# Nanobody substitutions against 5-carboxymethyl-2-hydroxymuconate Delta-isomerase

The target is 5-carboxymethyl-2-hydroxymuconate Delta-isomerase from *Pseudomonas aeruginosa*.

Target sequence: MPHLVIEATANLRLETSPGELLEQANAALFASGQFGEADIKSRFVTLEAYRQGTAAVERAYLHACLSILDGRDAATRQALGESLCEVLAGAVAGGGEEGVQVSGGEEGVQV

Starting nanobody, numbered sequentially along the chain: DVQLQASGGGSVQAGGSLRLSCVASQNVSKFKILGWYRQVPGSQRERVALIIGDLILYAGSVEGRFTISRDNAKNSIYLQMNNLKPEDSAVYYCRAASRRSYWGQGTQVTVSS

Predicted starting complex, target first:
């Protein structure tokens, strides 16, 4: 089952609401043709404690992790990551940093 | 740099129709997200309609009455608004987004009873 977690530092400014961002992210995943509509689960987490780097400057960032079951090739995982990155980067207001990580190939690695 | 020019707003009576247009300075096929938003003073901007890849989404309040479309040859995005209601009155903004969001300047829609 696809599982998306979006984590953003509390000081990050978004051009859309978190709820709208989740809607757009789920839509992008559904448009990929890889998942059933009802199977896509996502959540947004505001980080109250965070740090980027060691410099004494205020920074903000967003990180997303998509976890999917095994059985998809690298090209498919890359396309999913790129689609998510476009949605997430498009939502970050100027001055924020974003990183999207797709943890492709995760197959209930916890036993 | 992408510039979006929104137009087509105006005043109409309830039940009327308007068609909004948004012309982009670059090919609209390059954008993952194309859409229309609206905002009334004192409220947050709300999503009206989006095109994401081949998928189209509408706000529940406009579904069945509004139609979003695009014309890649004209670098344009449209919003056909039918059966307009007073609660549809707002400034309408178009959006084009890929790794960055670009917004139109807005066009006013006013629907009177």
């Amino acid at each position: 089952m696809p599982h998306l977690v979006i984590e953003a530092t509390a000081n990050l400014r978004l051009e859309t609401s978190p709820g709208e961002l989740l809607e757009q992210a789920n839509a992008a995943l559904f448009a990929s043709g890889q998942f059933g509509e009802a199977d896509i689960k996502s959540r947004f987490v505001t980080l109250e404690a965070y740090r980027q780097g060691t410099a004494a400057v205020e920074r903000a960032y967003l990180h997303a992790c998509l976890s999917i079951l095994d059985g998809r090739d690298a090209a498919t995982r890359q396309a999913l990551g790129e689609s998510l990155c476009e949605v997430l980067a498009g939502a970050v207001a100027g001055g924020g940093e974003e990183g999207v990580q797709v943890s492709g190939g995760e197959e209930g690695v916890q036993v | 740099d992408v510039q979006l020019q929104a137009s087509g707003g105006g005043s109409v009576q309830a039940g009327g129709s308007l068609r909004l247009s948004c012309v982009a300075s670059q090919n609209v096929s390059k954008f993952k997200i194309l859409g229309w938003y609206r905002q009334v003073p004192g409220s947050q901007r709300e999503r009206v309609a989006l095109i994401i890849g081949d998928l189209i989404l509408y706000a529940g309040s406009v579904e069945g009455r509004f139609t979003i479309s695009r014309d890649n040859a004209k670098n344009s995005i449209y919003l056909q608004m039918n059966n307009l209601k007073p609660e549809d009155s707002a400034v309408y903004y178009c959006r084009a987004a890929s790794r960055r969001s670009y917004w139109g300047q807005g066009t006013q829609v006013t629907v009177s009873s």

All structures and binding effects described here are computed predictions, not measurements.

## L50G

The L50G variant ranks worse than the baseline, the best design so far, which at this point is the starting nanobody. Binder L50, in CDR2, rests against Q24 on a target helix. Glycine has no side chain to fill that space and makes no consistent contact. The effect appears to spread: binder I52 trades target A28 for A27, and binder R95 loses its hydrogen bond to Q24. The leucine probably supports its neighbors as well as covering Q24, and it is retained.

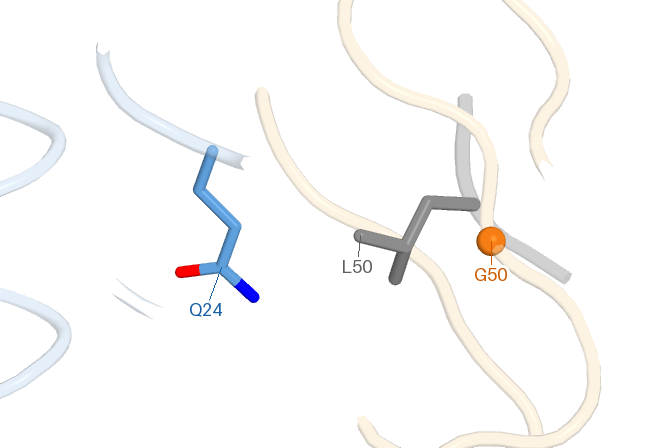
L50G beside target Q24, with the old side chain in gray, the new one in orange and target residues in blue. Only one of the repeated predictions is pictured each time, with dashes for its possible hydrogen bonds; the description keeps to bonds found in a majority of the models.

## R99K

R99K is computed to be unfavorable. Binder R99, in CDR3, only grazes target C85, E86, A89 and G90, yet the lysine variant cannot be placed reliably on the target. Lysine preserves the positive charge, so charge alone seems insufficient. The broad, flat guanidinium group of arginine may matter, although such light contacts do not establish why. The baseline is unchanged.

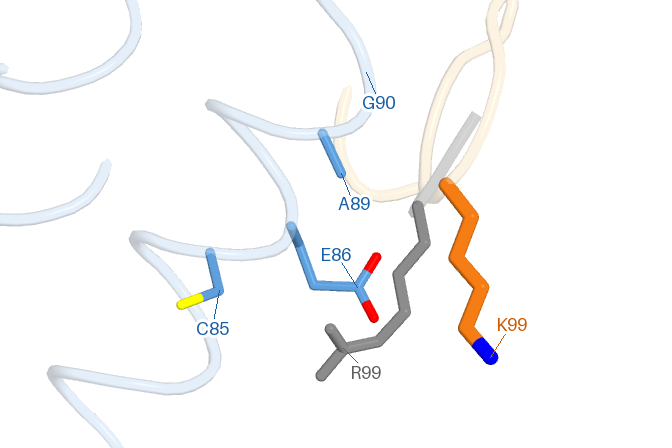
R99K near target C85, E86, A89 and G90.

## R95T + S98L + R100H

This CDR3 variant ranks far worse. In the baseline, binder R95 forms hydrogen bonds with target Q24 and the backbone of G90. Binder S98 lies at the fringe of target E86 and G90, and binder R100 at the fringe of A89 and G90. The variant has no dependable binding geometry. Threonine is probably too short to replace the arginine's bonds, but the loss cannot be assigned to any one substitution, and none is kept.

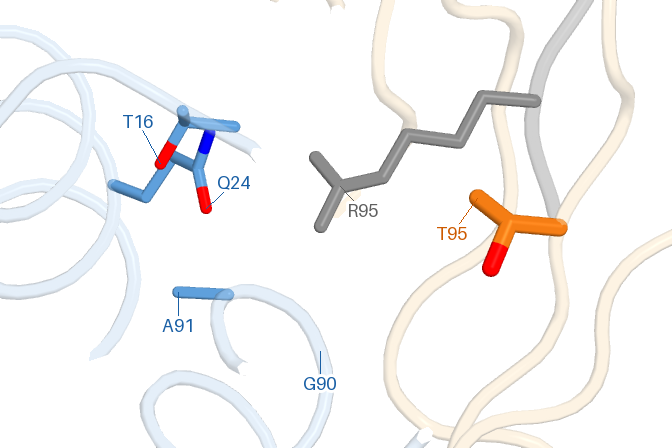
R95T with target T16, Q24, G90 and A91.

## L57Q

L57Q is predicted to destabilize the complex greatly. Binder L57, in CDR2, lies against target E23, and with glutamine the model finds no convincing placement. Although glutamate ends in a charge, its methylene groups offer a nonpolar surface. Leucine plausibly covers that surface better than a polar amide, which must shed water to do so. L57 stays.

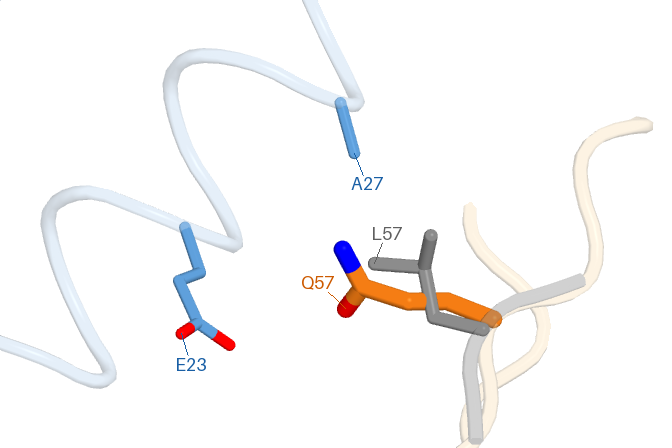
L57Q beside target E23 and A27.

## R99N

The R99N variant ranks far worse than the baseline. The arginine's light contacts with target C85, E86, A89 and G90 again give way to an uncertain binding mode. Asparagine removes both length and positive charge near the acidic E86, which may explain why it fares worse than lysine. It is not carried forward.

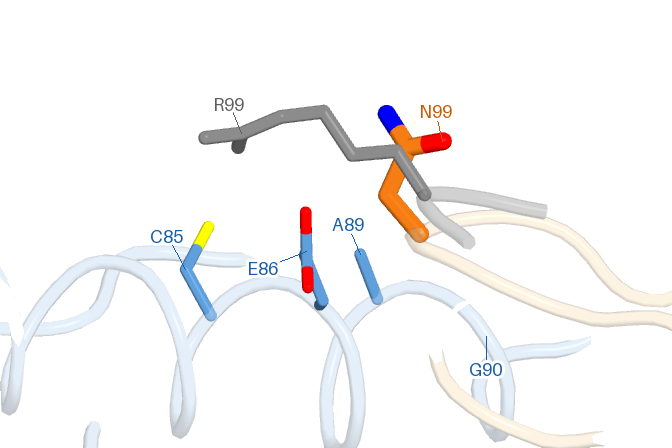
R99N, superimposed on the baseline pose, near target C85, E86, A89 and G90.

## S101D

S101D is computed to be highly unfavorable. Binder S101, in CDR3, makes a hydrogen bond with the backbone of target G90, whereas the aspartate variant has no well-defined position on the target. A serine hydroxyl can donate a hydrogen bond to a backbone carbonyl, but a charged carboxylate cannot. Aspartate also brings negative charge toward target E15. Either effect could contribute, and serine is retained.

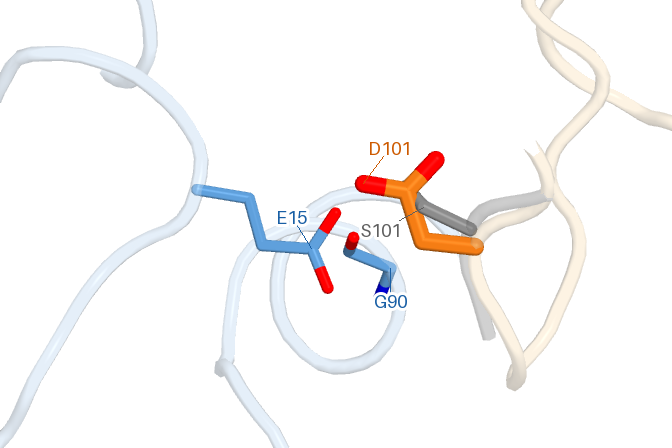
S101D, superimposed on the baseline pose, near target E15 and G90.

## I52V

I52V is predicted to stabilize the complex. The CDR2 isoleucine contacts target Q24 and A28, while valine, one carbon smaller, sits against A27 and A28. Elsewhere, binder I33 gains contact with target Q24, binder S98 forms a hydrogen bond to target E86, and binder R99 settles against the same glutamate.

Alanines leave a helix surface fairly flat, so a smaller hydrophobic side chain may let the surrounding loops approach more closely. The I52V variant becomes the baseline.

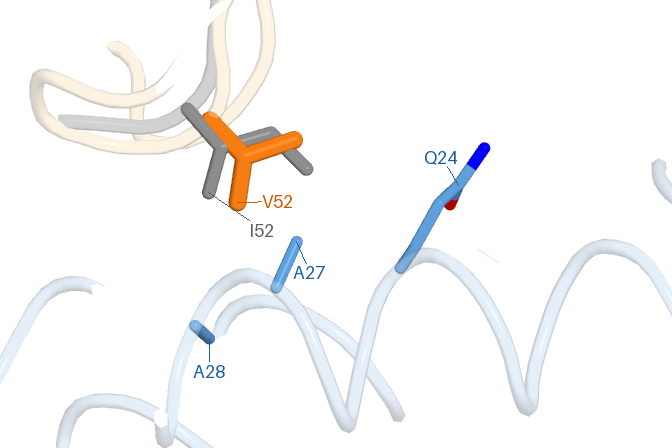
I52V against target Q24, A27 and A28.

## L57N + S98H + R99Q

Together, these substitutions rank far worse. In the new baseline, binder L57 covers target E23, and binder S98 has its hydrogen bond to target E86. Binder R99 lies along target E86 and A89, with a main-chain hydrogen bond to E86. No reliable complex emerges for the variant. The result agrees with the earlier single substitutions at 57 and 99, but it does not separate their effects from that of S98H. The baseline stands.

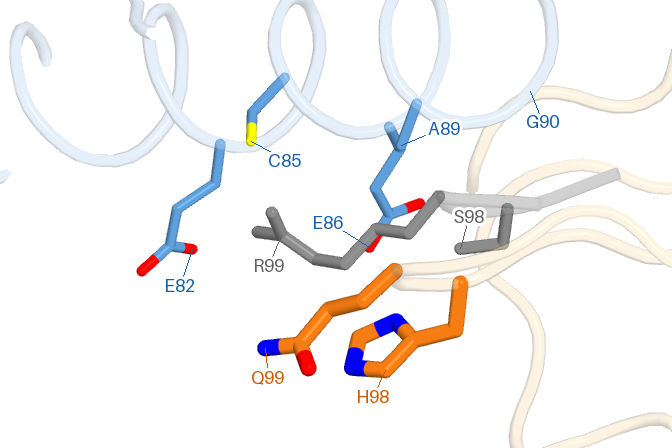
R99Q and S98H near target E82, C85, E86, A89 and G90.

## I33M + D54E + S98D

This combination is computed to be strongly unfavorable. Binder I33, in CDR1, spans target Q24 and V87, binder D54 in CDR2 skims target A31, and binder S98 bonds to target E86. The variant's placement is too uncertain to assign new contacts. Aspartate at 98 could repel E86, and flexible methionine could fit less snugly than branched isoleucine. Neither explanation is tested alone, and all three substitutions are discarded.

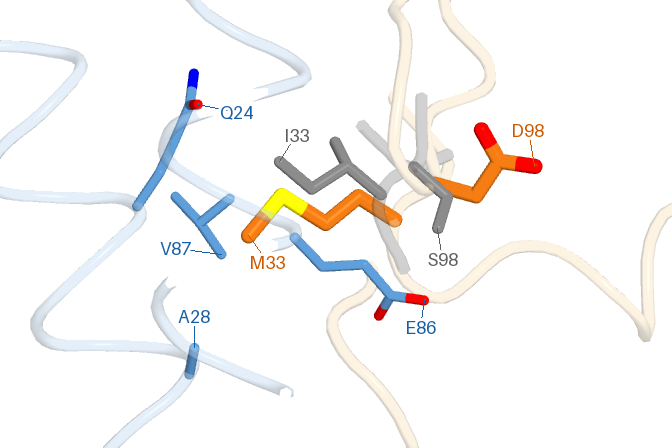
I33M and S98D with target Q24, A28, E86 and V87.

## K32V

The K32V variant ranks far worse. Binder K32, in CDR1, contacts target A28, S83 and E86 and forms a hydrogen bond to S83. Valine keeps only the contact with E86. It is probably too short to cover this patch, so it gives up the lysine's polar interactions without adding compensating packing. Lysine remains in the baseline.

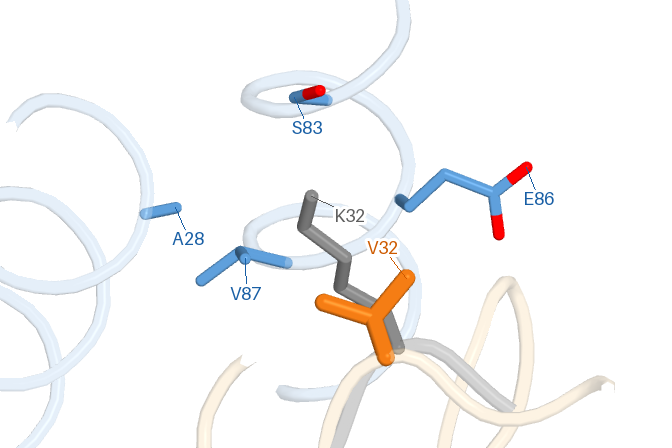
K32V among target A28, S83, E86 and V87.

## L55V

L55V is computed to be favorable. The CDR2 leucine touches target A27 and F30. Valine keeps these contacts and adds A31, while binder L57 gains contact with target A27. As at position 52, a smaller side chain reaches a target alanine that the larger one did not, which suggests that a compact branched shape suits this shallow hydrophobic surface. L55V joins I52V in the baseline.

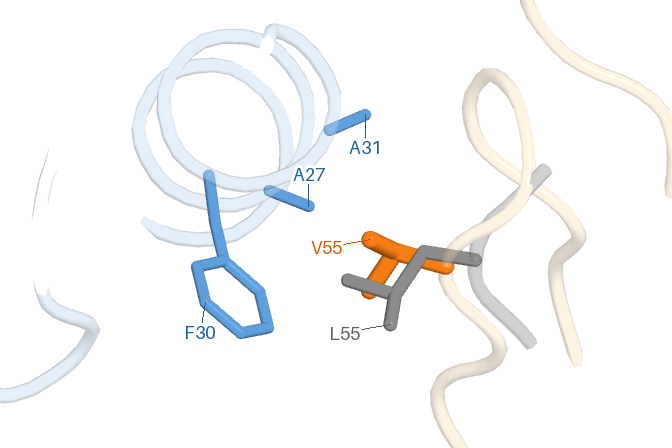
L55V against target A27, F30 and A31.

## V55P

V55P is predicted to destabilize the complex. Proline touches target A27, F30 and A31 just as valine does, so the contacts do not explain the difference. Its ring restricts the backbone and removes an amide hydrogen, which might strain the CDR2 turn. Valine is kept.

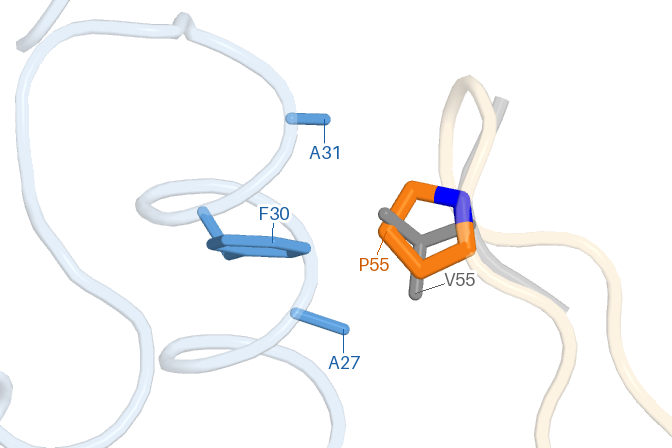
V55P against target A27, F30 and A31.

## K32I + D54T + S98G

This variant ranks about level with the baseline. Binder I32 lacks the lysine's hydrogen bond to target S83, but it preserves packing with S83 and E86 and extends to V87. Binder T54, like the aspartate before it, only brushes target A31. Binder G98 replaces the serine's hydrogen bond to target E86 with a main-chain bond to G90, while binder R99 loses its packing and main-chain bond with E86.

Gains and losses may cancel. In this combination, at least, position 32 tolerates a hydrophobic residue slightly larger than valine. The baseline is unchanged.

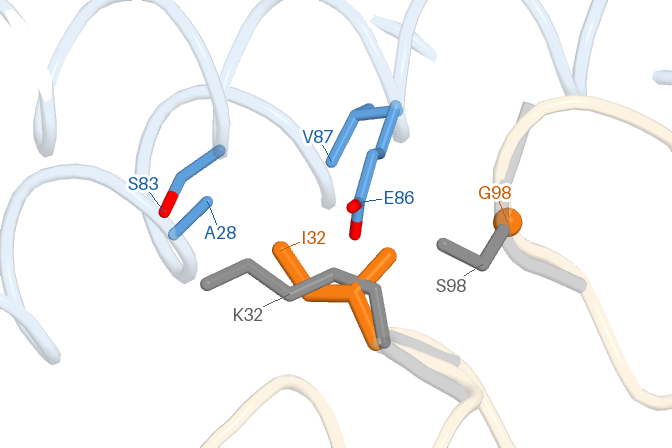
K32I and S98G with target A28, S83, E86 and V87.

## V52N + D54G + R99I

These substitutions are predicted to destabilize the complex severely. In the baseline, binder V52 covers target A27 and A28, and binder D54 is marginally in contact with A31. Binder R99 lies along target C85, E86 and A89 and makes main-chain hydrogen bonds with target E86 and G96. The variant yields no trustworthy pose. An amide facing alanine methyl groups and the loss of the arginine are both plausible causes, but their shares are unknown. None of the substitutions is adopted.

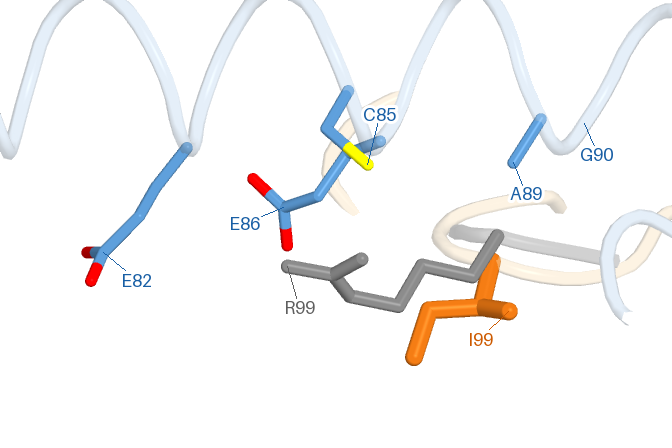
R99I, superimposed on the baseline pose, near target E82, C85, E86, A89 and G90.

## R95D

R95D ranks far worse. Aspartate loses the arginine's hydrogen bond to target Q24 and finds no lasting contact of its own, and the nanobody shifts on the target. Binder R47 gains a hydrogen bond to target Q24, and binder L57 comes to rest against that residue. However, binder K32 loses contact with target E86, and framework Y37 loses both its packing and its hydrogen bond with target E20. A short, negative side chain seems poorly suited to this glutamate-rich face of the target. R95 stays.

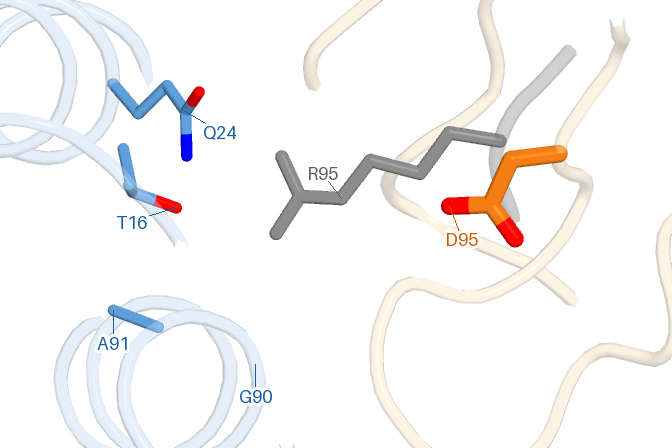
R95D with target T16, Q24, G90 and A91.

## G53L

G53L is computed to be roughly neutral. The CDR2 glycine scarcely reaches target A31, whereas leucine makes hydrophobic contact with both A28 and A31. At the same time, binder K32 loses its hydrogen bond and packing with target S83, and binder L57 loses contact with target A27. The added packing seems to be offset by these losses, and the baseline keeps glycine.

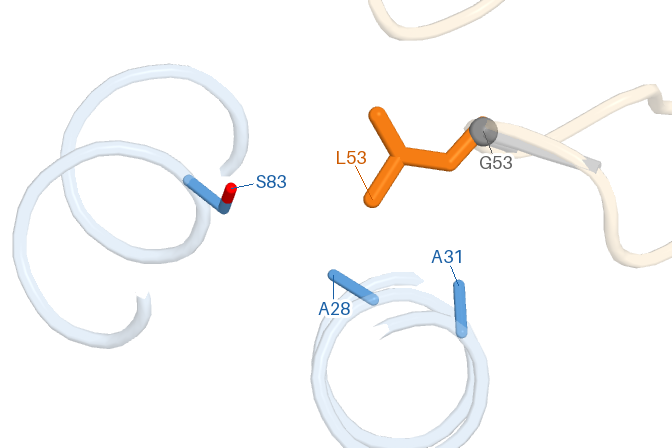
G53L near target A28, A31 and S83.

## R95K

R95K is predicted to leave the stability of the complex essentially unchanged. Lysine gives up the hydrogen bond to target Q24 and only grazes target T16 and G90, while binder R99 loses contact with target C85. The bond to Q24 thus appears dispensable. The contrast with aspartate suggests that length or positive charge matters more at position 95. With no gain, arginine is retained.

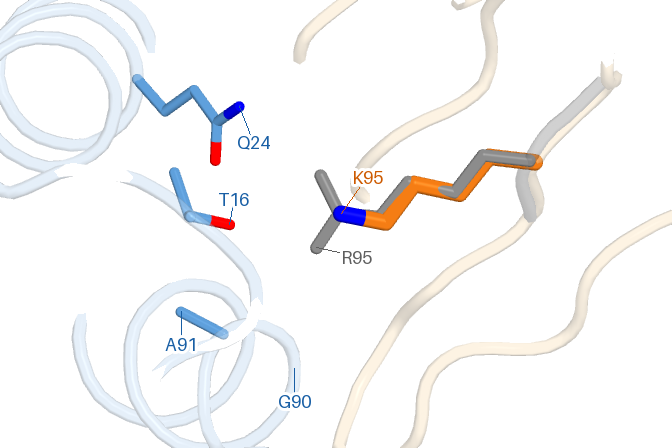
R95K with target T16, Q24, G90 and A91.

## K32I + G53L + A97Q

This variant ranks better and becomes the baseline. Binder I32 exchanges the lysine's hydrogen bond to target S83 for packing across S83, E86 and V87. Binder L53 covers target A28 and A31, where glycine offered almost nothing. In CDR3, A97 has no consistent target contact, but Q97 forms hydrogen bonds with the backbone of target E86 and V87 and lies against G90.

The rest of CDR3 adjusts. Binder R99 moves its main-chain hydrogen bond from target E86 to G90, binder R95 loses its bond to Q24, and binder S98 loses its bond to E86.

G53L is neutral alone, and K32I appears earlier in a neutral combination, so A97Q is an attractive explanation for the gain. It is never tested alone, however. The other two may also cooperate, since isoleucine does not depend on the S83 hydrogen bond that is lost with G53L.

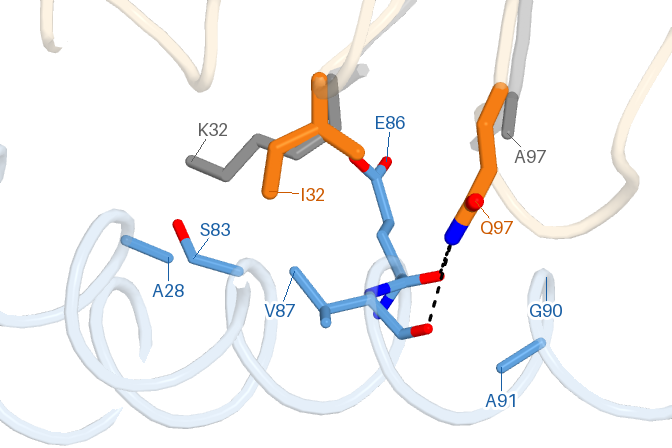
K32I and A97Q with target A28, S83, E86, V87, G90 and A91.

## The best design and what the target favors

The best design carries K32I + I52V + G53L + L55V + A97Q. It ranks far better than the starting nanobody, and its interface is predicted with confidence.

Final sequence: DVQLQASGGGSVQAGGSLRLSCVASQNVSKFIILGWYRQVPGSQRERVALIVLDVILYAGSVEGRFTISRDNAKNSIYLQMNNLKPEDSAVYYCRAQSRRSYWGQGTQVTVSS

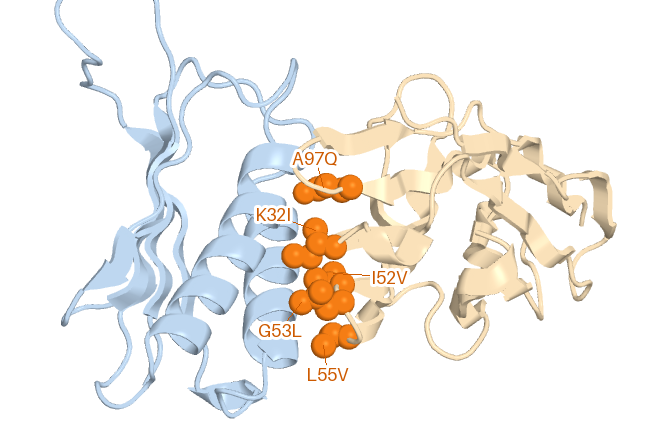
The final complex, with the target in pale blue, the binder in pale orange and side chains that differ from the start as orange spheres.

The predictions favor hydrophobic CDR2 residues along the target helix from E23 to A31. Compact valines at binder positions 52 and 55 suit the patch formed by target A27, A28, F30 and A31, and L53 can extend that coverage. Leucines at binder positions 50 and 57 cover target Q24 and E23, with I33 of CDR1 also resting on Q24. The framework supplies polar contacts, although these residues are not varied: binder R47 forms a salt bridge with target E23, Y37 a hydrogen bond with Q24, and W103 a hydrogen bond with E15.

On the target helix from S83 to G90, the predictions favor a side chain at binder position 32 large enough to reach across the surface, either lysine or, in the combinations tried, isoleucine. They also favor CDR3 hydrogen bonds to the target backbone, made in the best design by Q97, S101 and the main chain of R99. Arginine is preferred at binder position 99, while position 95 accepts arginine or lysine.

The predictions disfavor glycine at binder position 50, valine at 32, proline at 55, a polar amide at 57 and aspartate at 95 or 101. Overall, they favor close-fitting nonpolar side chains over the target's alanines and hydrogen bond donors at its exposed backbone, with no added negative charge near its glutamates.